Interviewer: We start with a nanobody against a GYD family protein.

Target: MSTYVVLANYTDQGIRSVKSSPQRASQTAEMAKGFGCEMKEIYWTLGQYDIVAIVEAPDDQSLAAFGLALGSGGNIRTQALRAFTRDEAGPIFGRLP

Nanobody: EVQLLESGGGLVQPGGSLRLSCAASGFSLSSSPMSWVRQAPGKGPEWVSGIYINPTSKYYADSVQGRFTISRDNSKNTLYLQMNSLRAEDTAVYYCARVFPLLDDDGNLKYRIDSRGQGTLVTVSS

The two are predicted to dock like this:
């Protein structure tokens, strides 16, 4: 399982129903399981992004399929960052002189 | 082209067991959520069991919990339903289905059947 930071903004359509966001987040967490993904954390954020979520997925293709399926409803636009945990980052830094 | 072919149905006595198979072609079972759905004579379809892309994520209707087991063999691209302790009310045509999870306009999770096979008849009778 790999870790991803998912950054999201509401579309114009999505913000019109923003009051349903907690219910939609719960349903999105269940939807993620259908793609082999697991939503670990979700935050509604101030600033450039409306939502930040931590998602685990078995590979990039699974995360991408989940993200595209979620976005196809027209309520949210997402982008993903492949993230390395502290334990994963140690060996990466160890390759540096 | 997506094709699903169910097999393994038949006549069995109450308390008996059957294993249904669903051979898939045109896609990989490892990349799609799958379900078993049944339809008894004169009744609407009833969801029985589902398996997600993560194979440890298996789900069952209350009516079959503890008696039925869904599984898949990715090397054979085949989905299975092991049915134990069969009862007369389990009599139905059983379909395997490829499903696609979506949120509807109200934000509720739905599983749309994308494809299903012709079904296999299970009859539980003395």
């Amino acid at each position: 399982m790999s870790t991803y930071v998912v950054l999201a903004n509401y579309t114009d359509q999505g913000i019109r129903s923003v009051k349903s966001s907690p219910q939609r987040a719960s349903q999105t967490a269940e939807m993620a399981k259908g793609f082999g993904c697991e939503m670990k954390e979700i935050y509604w954020t101030l600033g450039q992004y409306d939502i930040v979520a931590i998602v685990e997925a078995p590979d990039d293709q699974s995360l991408a399929a989940f993200g595209l399926a979620l976005g196809s409803g027209g309520n949210i636009r997402t982008q993903a960052l492949r993230a390395f945990t502290r334990d994963e980052a140690g060996p990466i830094f160890g390759r540096l002189p | 082209e997506v094709q699903l072919l169910e097999s393994g149905g038949g006549l069995v006595q109450p308390g008996g067991s059957l294993r249904l198979s669903c051979a898939a072609s045109g896609f990989s079972l490892s990349s799609s959520p799958m379900s078993w759905v049944r339809q008894a004579p004169g009744k609407g379809p009833e969801w029985v069991s589902g398996i997600y892309i993560n194979p440890t994520s298996k789900y069952y209707a209350d009516s079959v919990q503890g008696r039925f087991t869904i599984s898949r063999d990715n090397s054979k691209n085949t989905l299975y339903l092991q049915m134990n302790s069969l009862r007369a009310e389990d009599t139905a045509v059983y379909y395997c289905a490829r499903v696609f999870p979506l949120l509807d306009d109200d934000g509720n999770l739905k599983y749309r059947i994308d494809s299903r096979g012709q079904g296999t008849l299970v009859t539980v009778s003395s």

How does it sit?

Designer: Every structure and binding change here is a model's prediction, not a measurement. Numbering is sequential along each chain. The nanobody's Pro33 in CDR1 and Tyr52 and Ile53 in CDR2 cover a helix end, target Lys33 to Phe35. CDR3 follows that helix back to target Gln23.

Interviewer: In which direction does p.Ile53Pro + p.Phe100Asn + p.Asp105Pro + p.Leu109Ala push binding? Ile53 and Phe100 touch target Phe35, Asp105's backbone bonds to target Arg24, and Leu109 covers target Gln27, Glu30 and Met31.

Designer: Downward, in the prediction, so the start remains the incumbent. No reliable pose emerges. Lost hydrophobic bulk may be responsible.

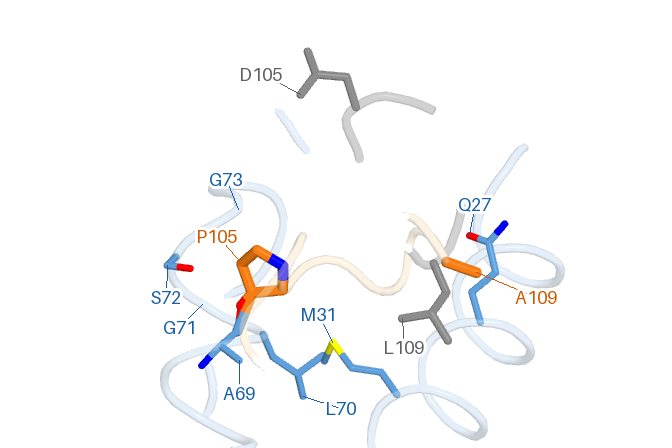
Mutations p.Leu109Ala + p.Asp105Pro, old side chains gray and new orange, with target Gln27, Met31 and Ala69 to Gly73 in blue. These views use one predicted model apiece and draw its polar contacts as dashes; the text follows the consensus of the predictions, so the two can differ.

Interviewer: Ser57 in CDR2 has no stable contact. Is p.Ser57Tyr stronger, weaker or unchanged?

Designer: Predicted stronger, and it becomes the incumbent. Tyrosine lies against target Lys33 and Glu38 and hydrogen-bonds to the latter, apparently spanning a gap serine cannot.

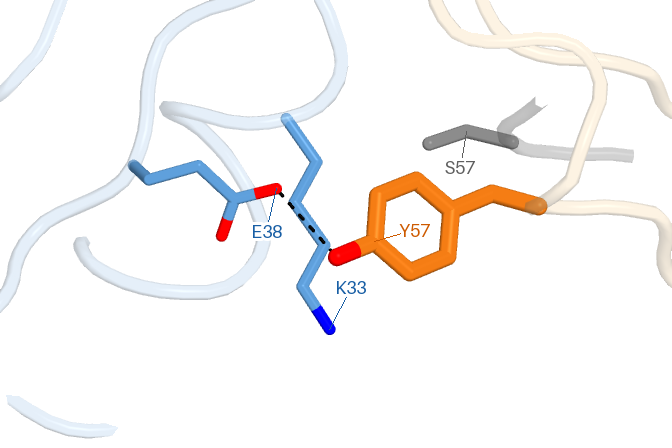
Mutation p.Ser57Tyr with target Lys33 and Glu38.

Interviewer: Predict engagement for p.Ser31Tyr + p.Ile53Pro + p.Asp105Pro. Ser31 has no regular partner, Ile53 meets target Phe35 and Gly36, and Asp105's backbone bonds to target Arg24.

Designer: Stronger engagement is expected, and all three carry forward. Pro53 fits against target Gly34 to Gly36, Pro105's backbone bonds to target Asn75, and Tyr31 grazes target Gly34, Asp59 and Ser62. The prolines may stiffen their loops, though credit cannot be divided.

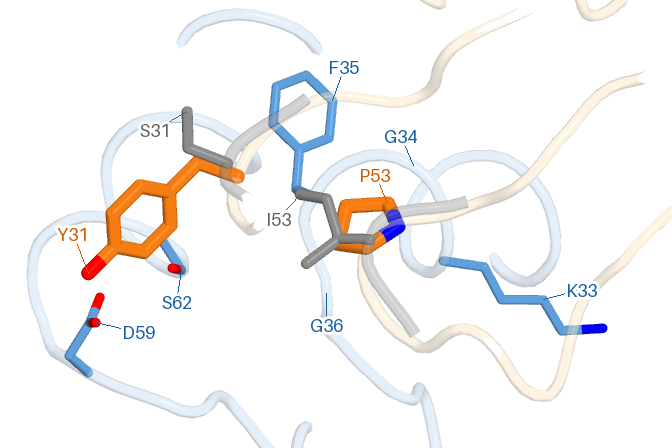
Mutations p.Ile53Pro + p.Ser31Tyr with target Lys33 to Gly36, Asp59 and Ser62.

Interviewer: Which way does p.Pro53Asp + p.Leu109Tyr move binding? Pro53 covers the target's helix end, and Leu109 its flank.

Designer: Sharply downward, as modelled, with no trustworthy pose. Charge beside target Phe35 or crowding at binder position 109 could explain it.

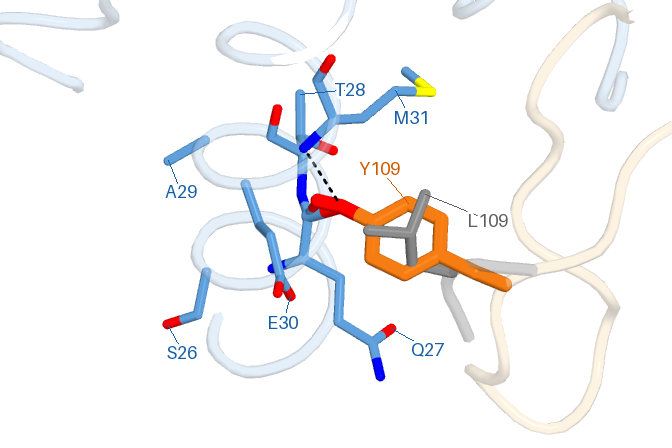
Mutation p.Leu109Tyr with target Ser26 to Met31.

Interviewer: Classify p.Tyr31Leu + p.Pro33Thr + p.Tyr57Ser + p.Asn108Trp. Tyr31 and Pro33 adjoin target Gly34, Tyr57 bonds to target Glu38, and Asn108 to target Gln23.

Designer: A much weaker predicted binder. Leu31 loses contact and Ser57 only brushes target Lys33. Thr33 bonds to target Gly34's backbone, while Trp108 trades hydrogen bonding for packing against target Gln23 and Gln27. Undoing Tyr57 probably contributes.

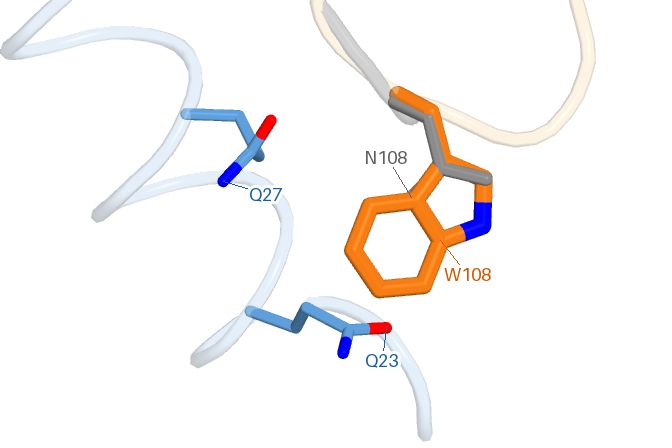
Mutation p.Asn108Trp with target Gln23 and Gln27.

Interviewer: What happens to engagement with p.Tyr59Glu + p.Leu103Gln? Tyr59 bonds to target Glu30, and Leu103 nestles among target Gln27, Thr28, Met31 and Leu70.

Designer: It is predicted to weaken. Gln103 gains hydrogen bonds to target Arg24 and Thr28, but Glu59 puts negative charge beside target Glu30, which also loses its bond to binder Tyr52. Repulsion or burying a polar group may be the cost.

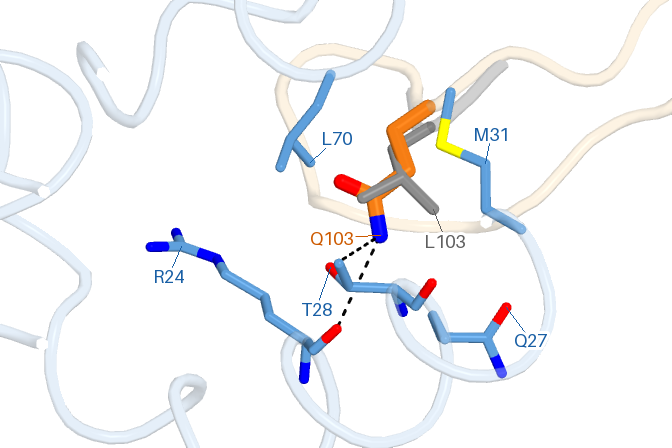
Mutation p.Leu103Gln with target Arg24, Thr28, Met31 and Leu70.

Interviewer: Where does p.Tyr31Asp + p.Leu103Tyr + p.Pro105Gln + p.Gly107Met send binding? Tyr31 and Gly107 skim the surface, Leu103 meets target Met31, and Pro105 bonds to target Asn75.

Designer: Downward, by prediction. Tyr103 adds bonds to target Arg24 and Thr28, and Met107 rests against target Arg24 and Asn75. However, binder Tyr59 and Asn108 lose their hydrogen bonds, so extra bulk may shift the fit.

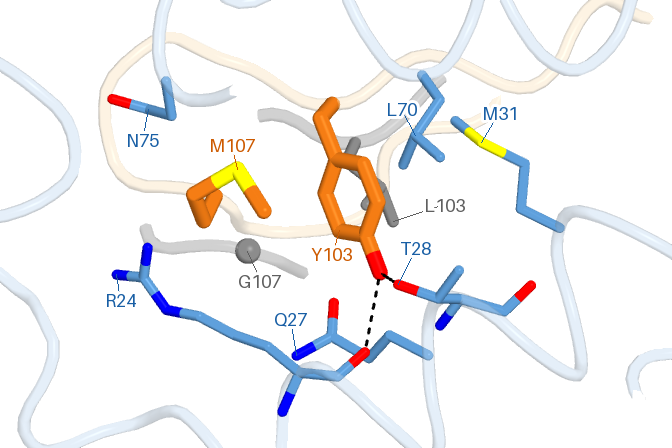
Mutations p.Leu103Tyr + p.Gly107Met with target Arg24, Thr28, Met31 and Asn75.

Interviewer: Tyr31 lightly touches target Gly34, Asp59 and Ser62. Is p.Tyr31His stronger, weaker or unchanged?

Designer: Computed binding is about unchanged, and tyrosine stays. Histidine grazes target Gly34, and binder Asn108 loses its bond. Position 31 seems to contribute little in this incumbent.

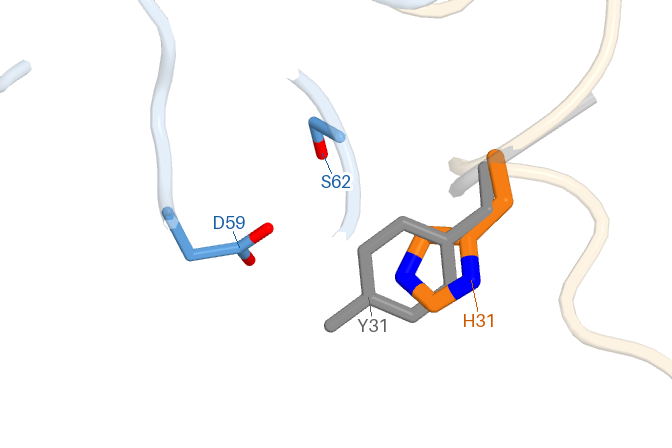
Mutation p.Tyr31His with target Asp59 and Ser62.

Interviewer: Predict engagement for p.Tyr57Asp, replacing the ring against target Lys33 and Glu38.

Designer: Weaker engagement is expected. Aspartate scarcely reaches target Lys33 and loses target Glu38. Like serine it seems too short, and the glutamate may repel it.

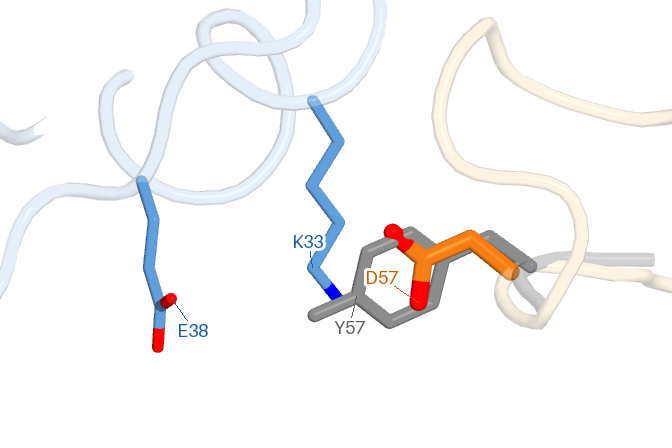
Mutation p.Tyr57Asp with target Lys33 and Glu38.

Interviewer: Which direction for p.Leu102Phe + p.Lys110Arg? Leu102 brushes target Met31 and Ser72, while Lys110 has no lasting contact.

Designer: Upward, as modelled, giving a new incumbent. Phe102 only grazes target Met31, Arg110 stays unengaged, and Pro105's backbone bond switches to target Arg24. These contacts don't explain the gain.

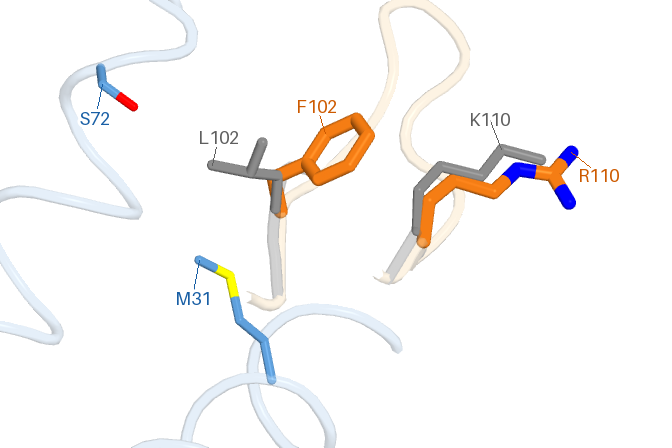
Mutations p.Leu102Phe + p.Lys110Arg with target Met31 and Ser72.

Interviewer: Arg112 has no consistent target partner. How would you classify p.Arg112Leu?

Designer: Predicted weaker. Leucine has no partner either, yet CDR3 loses backbone bonds to target Arg24 and Gln23. Arginine may support the loop's shape.

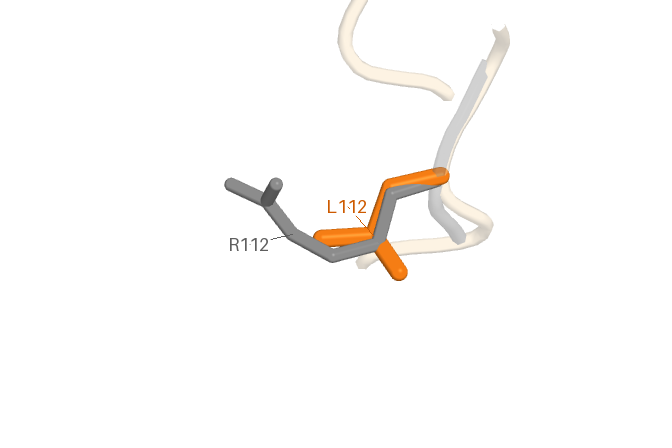
Mutation p.Arg112Leu, with no target residue close enough to draw.

Interviewer: Leu103 now rests on target Gln27 and Met31. What does p.Leu103Phe do to engagement?

Designer: It weakens in the prediction. The ring also reaches target Thr28 and Leu70, but binder Tyr59, Phe100 and Pro105 lose contacts. An aromatic here may displace the surrounding interface.

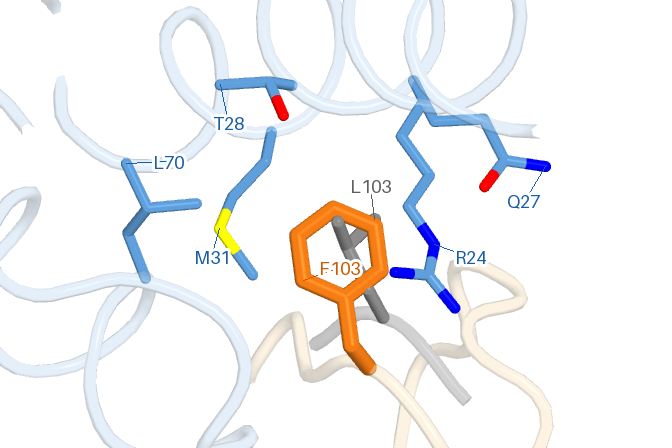
Mutation p.Leu103Phe with target Gln27, Thr28, Met31 and Leu70.

Interviewer: Which way does p.Ser28Thr + p.Pro33Leu + p.Lys58Ile + p.Asp106Gln push binding? Pro33 meets target Gly34, Asp106 skims target Gln23 and Arg24, and the others lack stable contacts.

Designer: Upward, by prediction, and this mutant becomes the incumbent. The new residues touch lightly at most. Tyr31 gains a bond to target Asp59, Pro105 returns to target Asn75, and bonds to target Glu30 disappear. The cause is unclear.

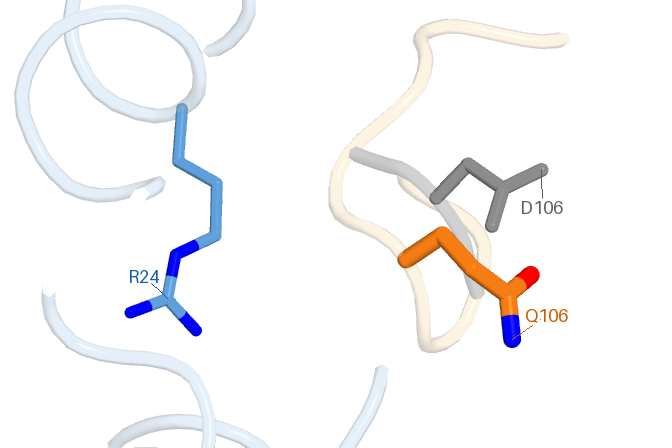
Mutation p.Asp106Gln with target Arg24.

Interviewer: Classify p.Tyr57Glu + p.Leu109Pro. Tyr57 bonds to target Glu38, and Leu109's backbone to target Gln27.

Designer: Predicted far weaker, without a dependable pose. Glutamate may repel target Glu38, while proline lacks a backbone hydrogen-bond donor and could distort CDR3.

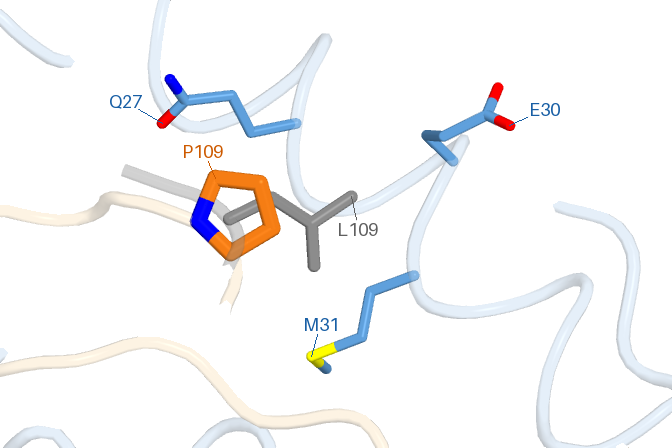
Mutation p.Leu109Pro with target Gln27, Glu30 and Met31.

Interviewer: Predict engagement for p.Tyr31Asp + p.Phe100Leu + p.Pro101Val + p.Leu109Ala. Tyr31 bonds to target Asp59, Phe100 and Pro101 meet target Phe35, and Leu109 covers target Met31.

Designer: Much weaker engagement is expected. All those contacts go, although Val101 finds target Met31 and Ala109 keeps its backbone bond. Lost hydrophobic packing probably outweighs new bonds to target Glu30.

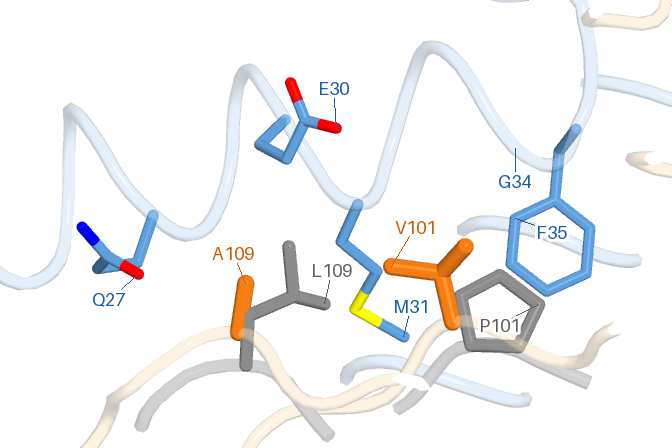
Mutations p.Leu109Ala + p.Pro101Val with target Gln27, Met31 and Phe35.

Interviewer: Where does p.Asp104Ile + p.Leu109Ile move binding? Asp104 grazes target Asn75, and Leu109 lies across target Gln27, Glu30 and Met31.

Designer: Downward, as computed. Ile109 keeps those partners and Ile104 brushes target Gly73 and Asn75, but Leu103 loses its contact with target Leu70. Altered branching or the missing aspartate may reshape the loop.

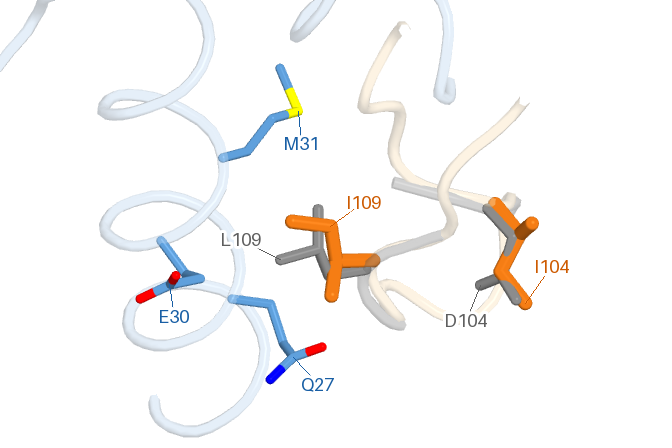
Mutations p.Leu109Ile + p.Asp104Ile with target Gln27, Glu30 and Met31.

Interviewer: And p.Leu109Gln alone, on that same patch: stronger, weaker or unchanged?

Designer: Predicted weaker. Glutamine keeps the backbone bond but no longer lies against target Glu30. Leucine's nonpolar shape probably suits this helix face better.

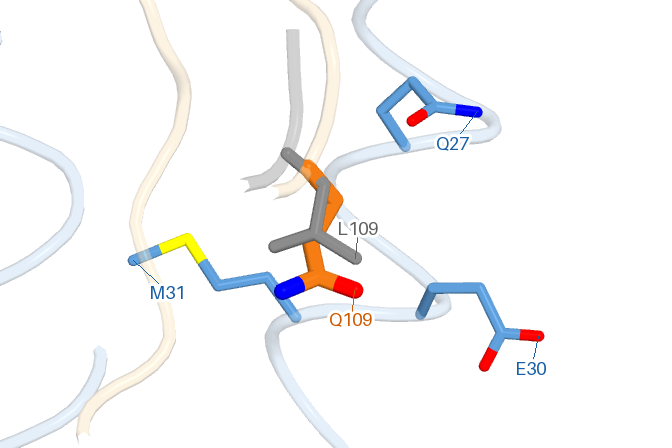
Mutation p.Leu109Gln with target Gln27, Glu30 and Met31.

Interviewer: Which design leads overall?

Designer: The incumbent, carrying p.Ser28Thr + p.Ser31Tyr + p.Pro33Leu + p.Ile53Pro + p.Ser57Tyr + p.Lys58Ile + p.Leu102Phe + p.Asp105Pro + p.Asp106Gln + p.Lys110Arg. Its interface is confidently modelled, and its predicted binding far exceeds the start's.

Sequence: EVQLLESGGGLVQPGGSLRLSCAASGFTLSYSLMSWVRQAPGKGPEWVSGIYPNPTYIYYADSVQGRFTISRDNSKNTLYLQMNSLRAEDTAVYYCARVFPFLDPQGNLRYRIDSRGQGTLVTVSS

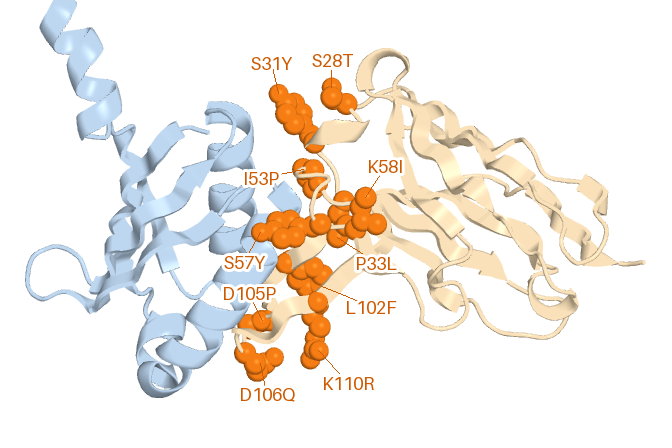
The final complex, target pale blue and binder pale orange, with side chains that differ from the start as orange spheres.

Interviewer: What does this target want?

Designer: The predictions favor hydrophobic cover along its helix: Leu103 and Leu109 over target Gln27 and Met31, with Phe100, Pro101 and Pro53 around target Phe35. They favor a long, hydrogen-bonding aromatic at binder position 57, where tyrosine gives the only isolated gain. Around the edge, Tyr31, Asn108 and Pro105's backbone bond to target Asp59, Gln23 and Asn75 respectively, though their individual worth is uncertain.

They disfavor acids facing target Glu38 and possibly Glu30, aromatics at binder position 103, glutamine at 109, and swapping Arg112 for leucine. They also caution against gaining local contacts at the expense of the surrounding fit.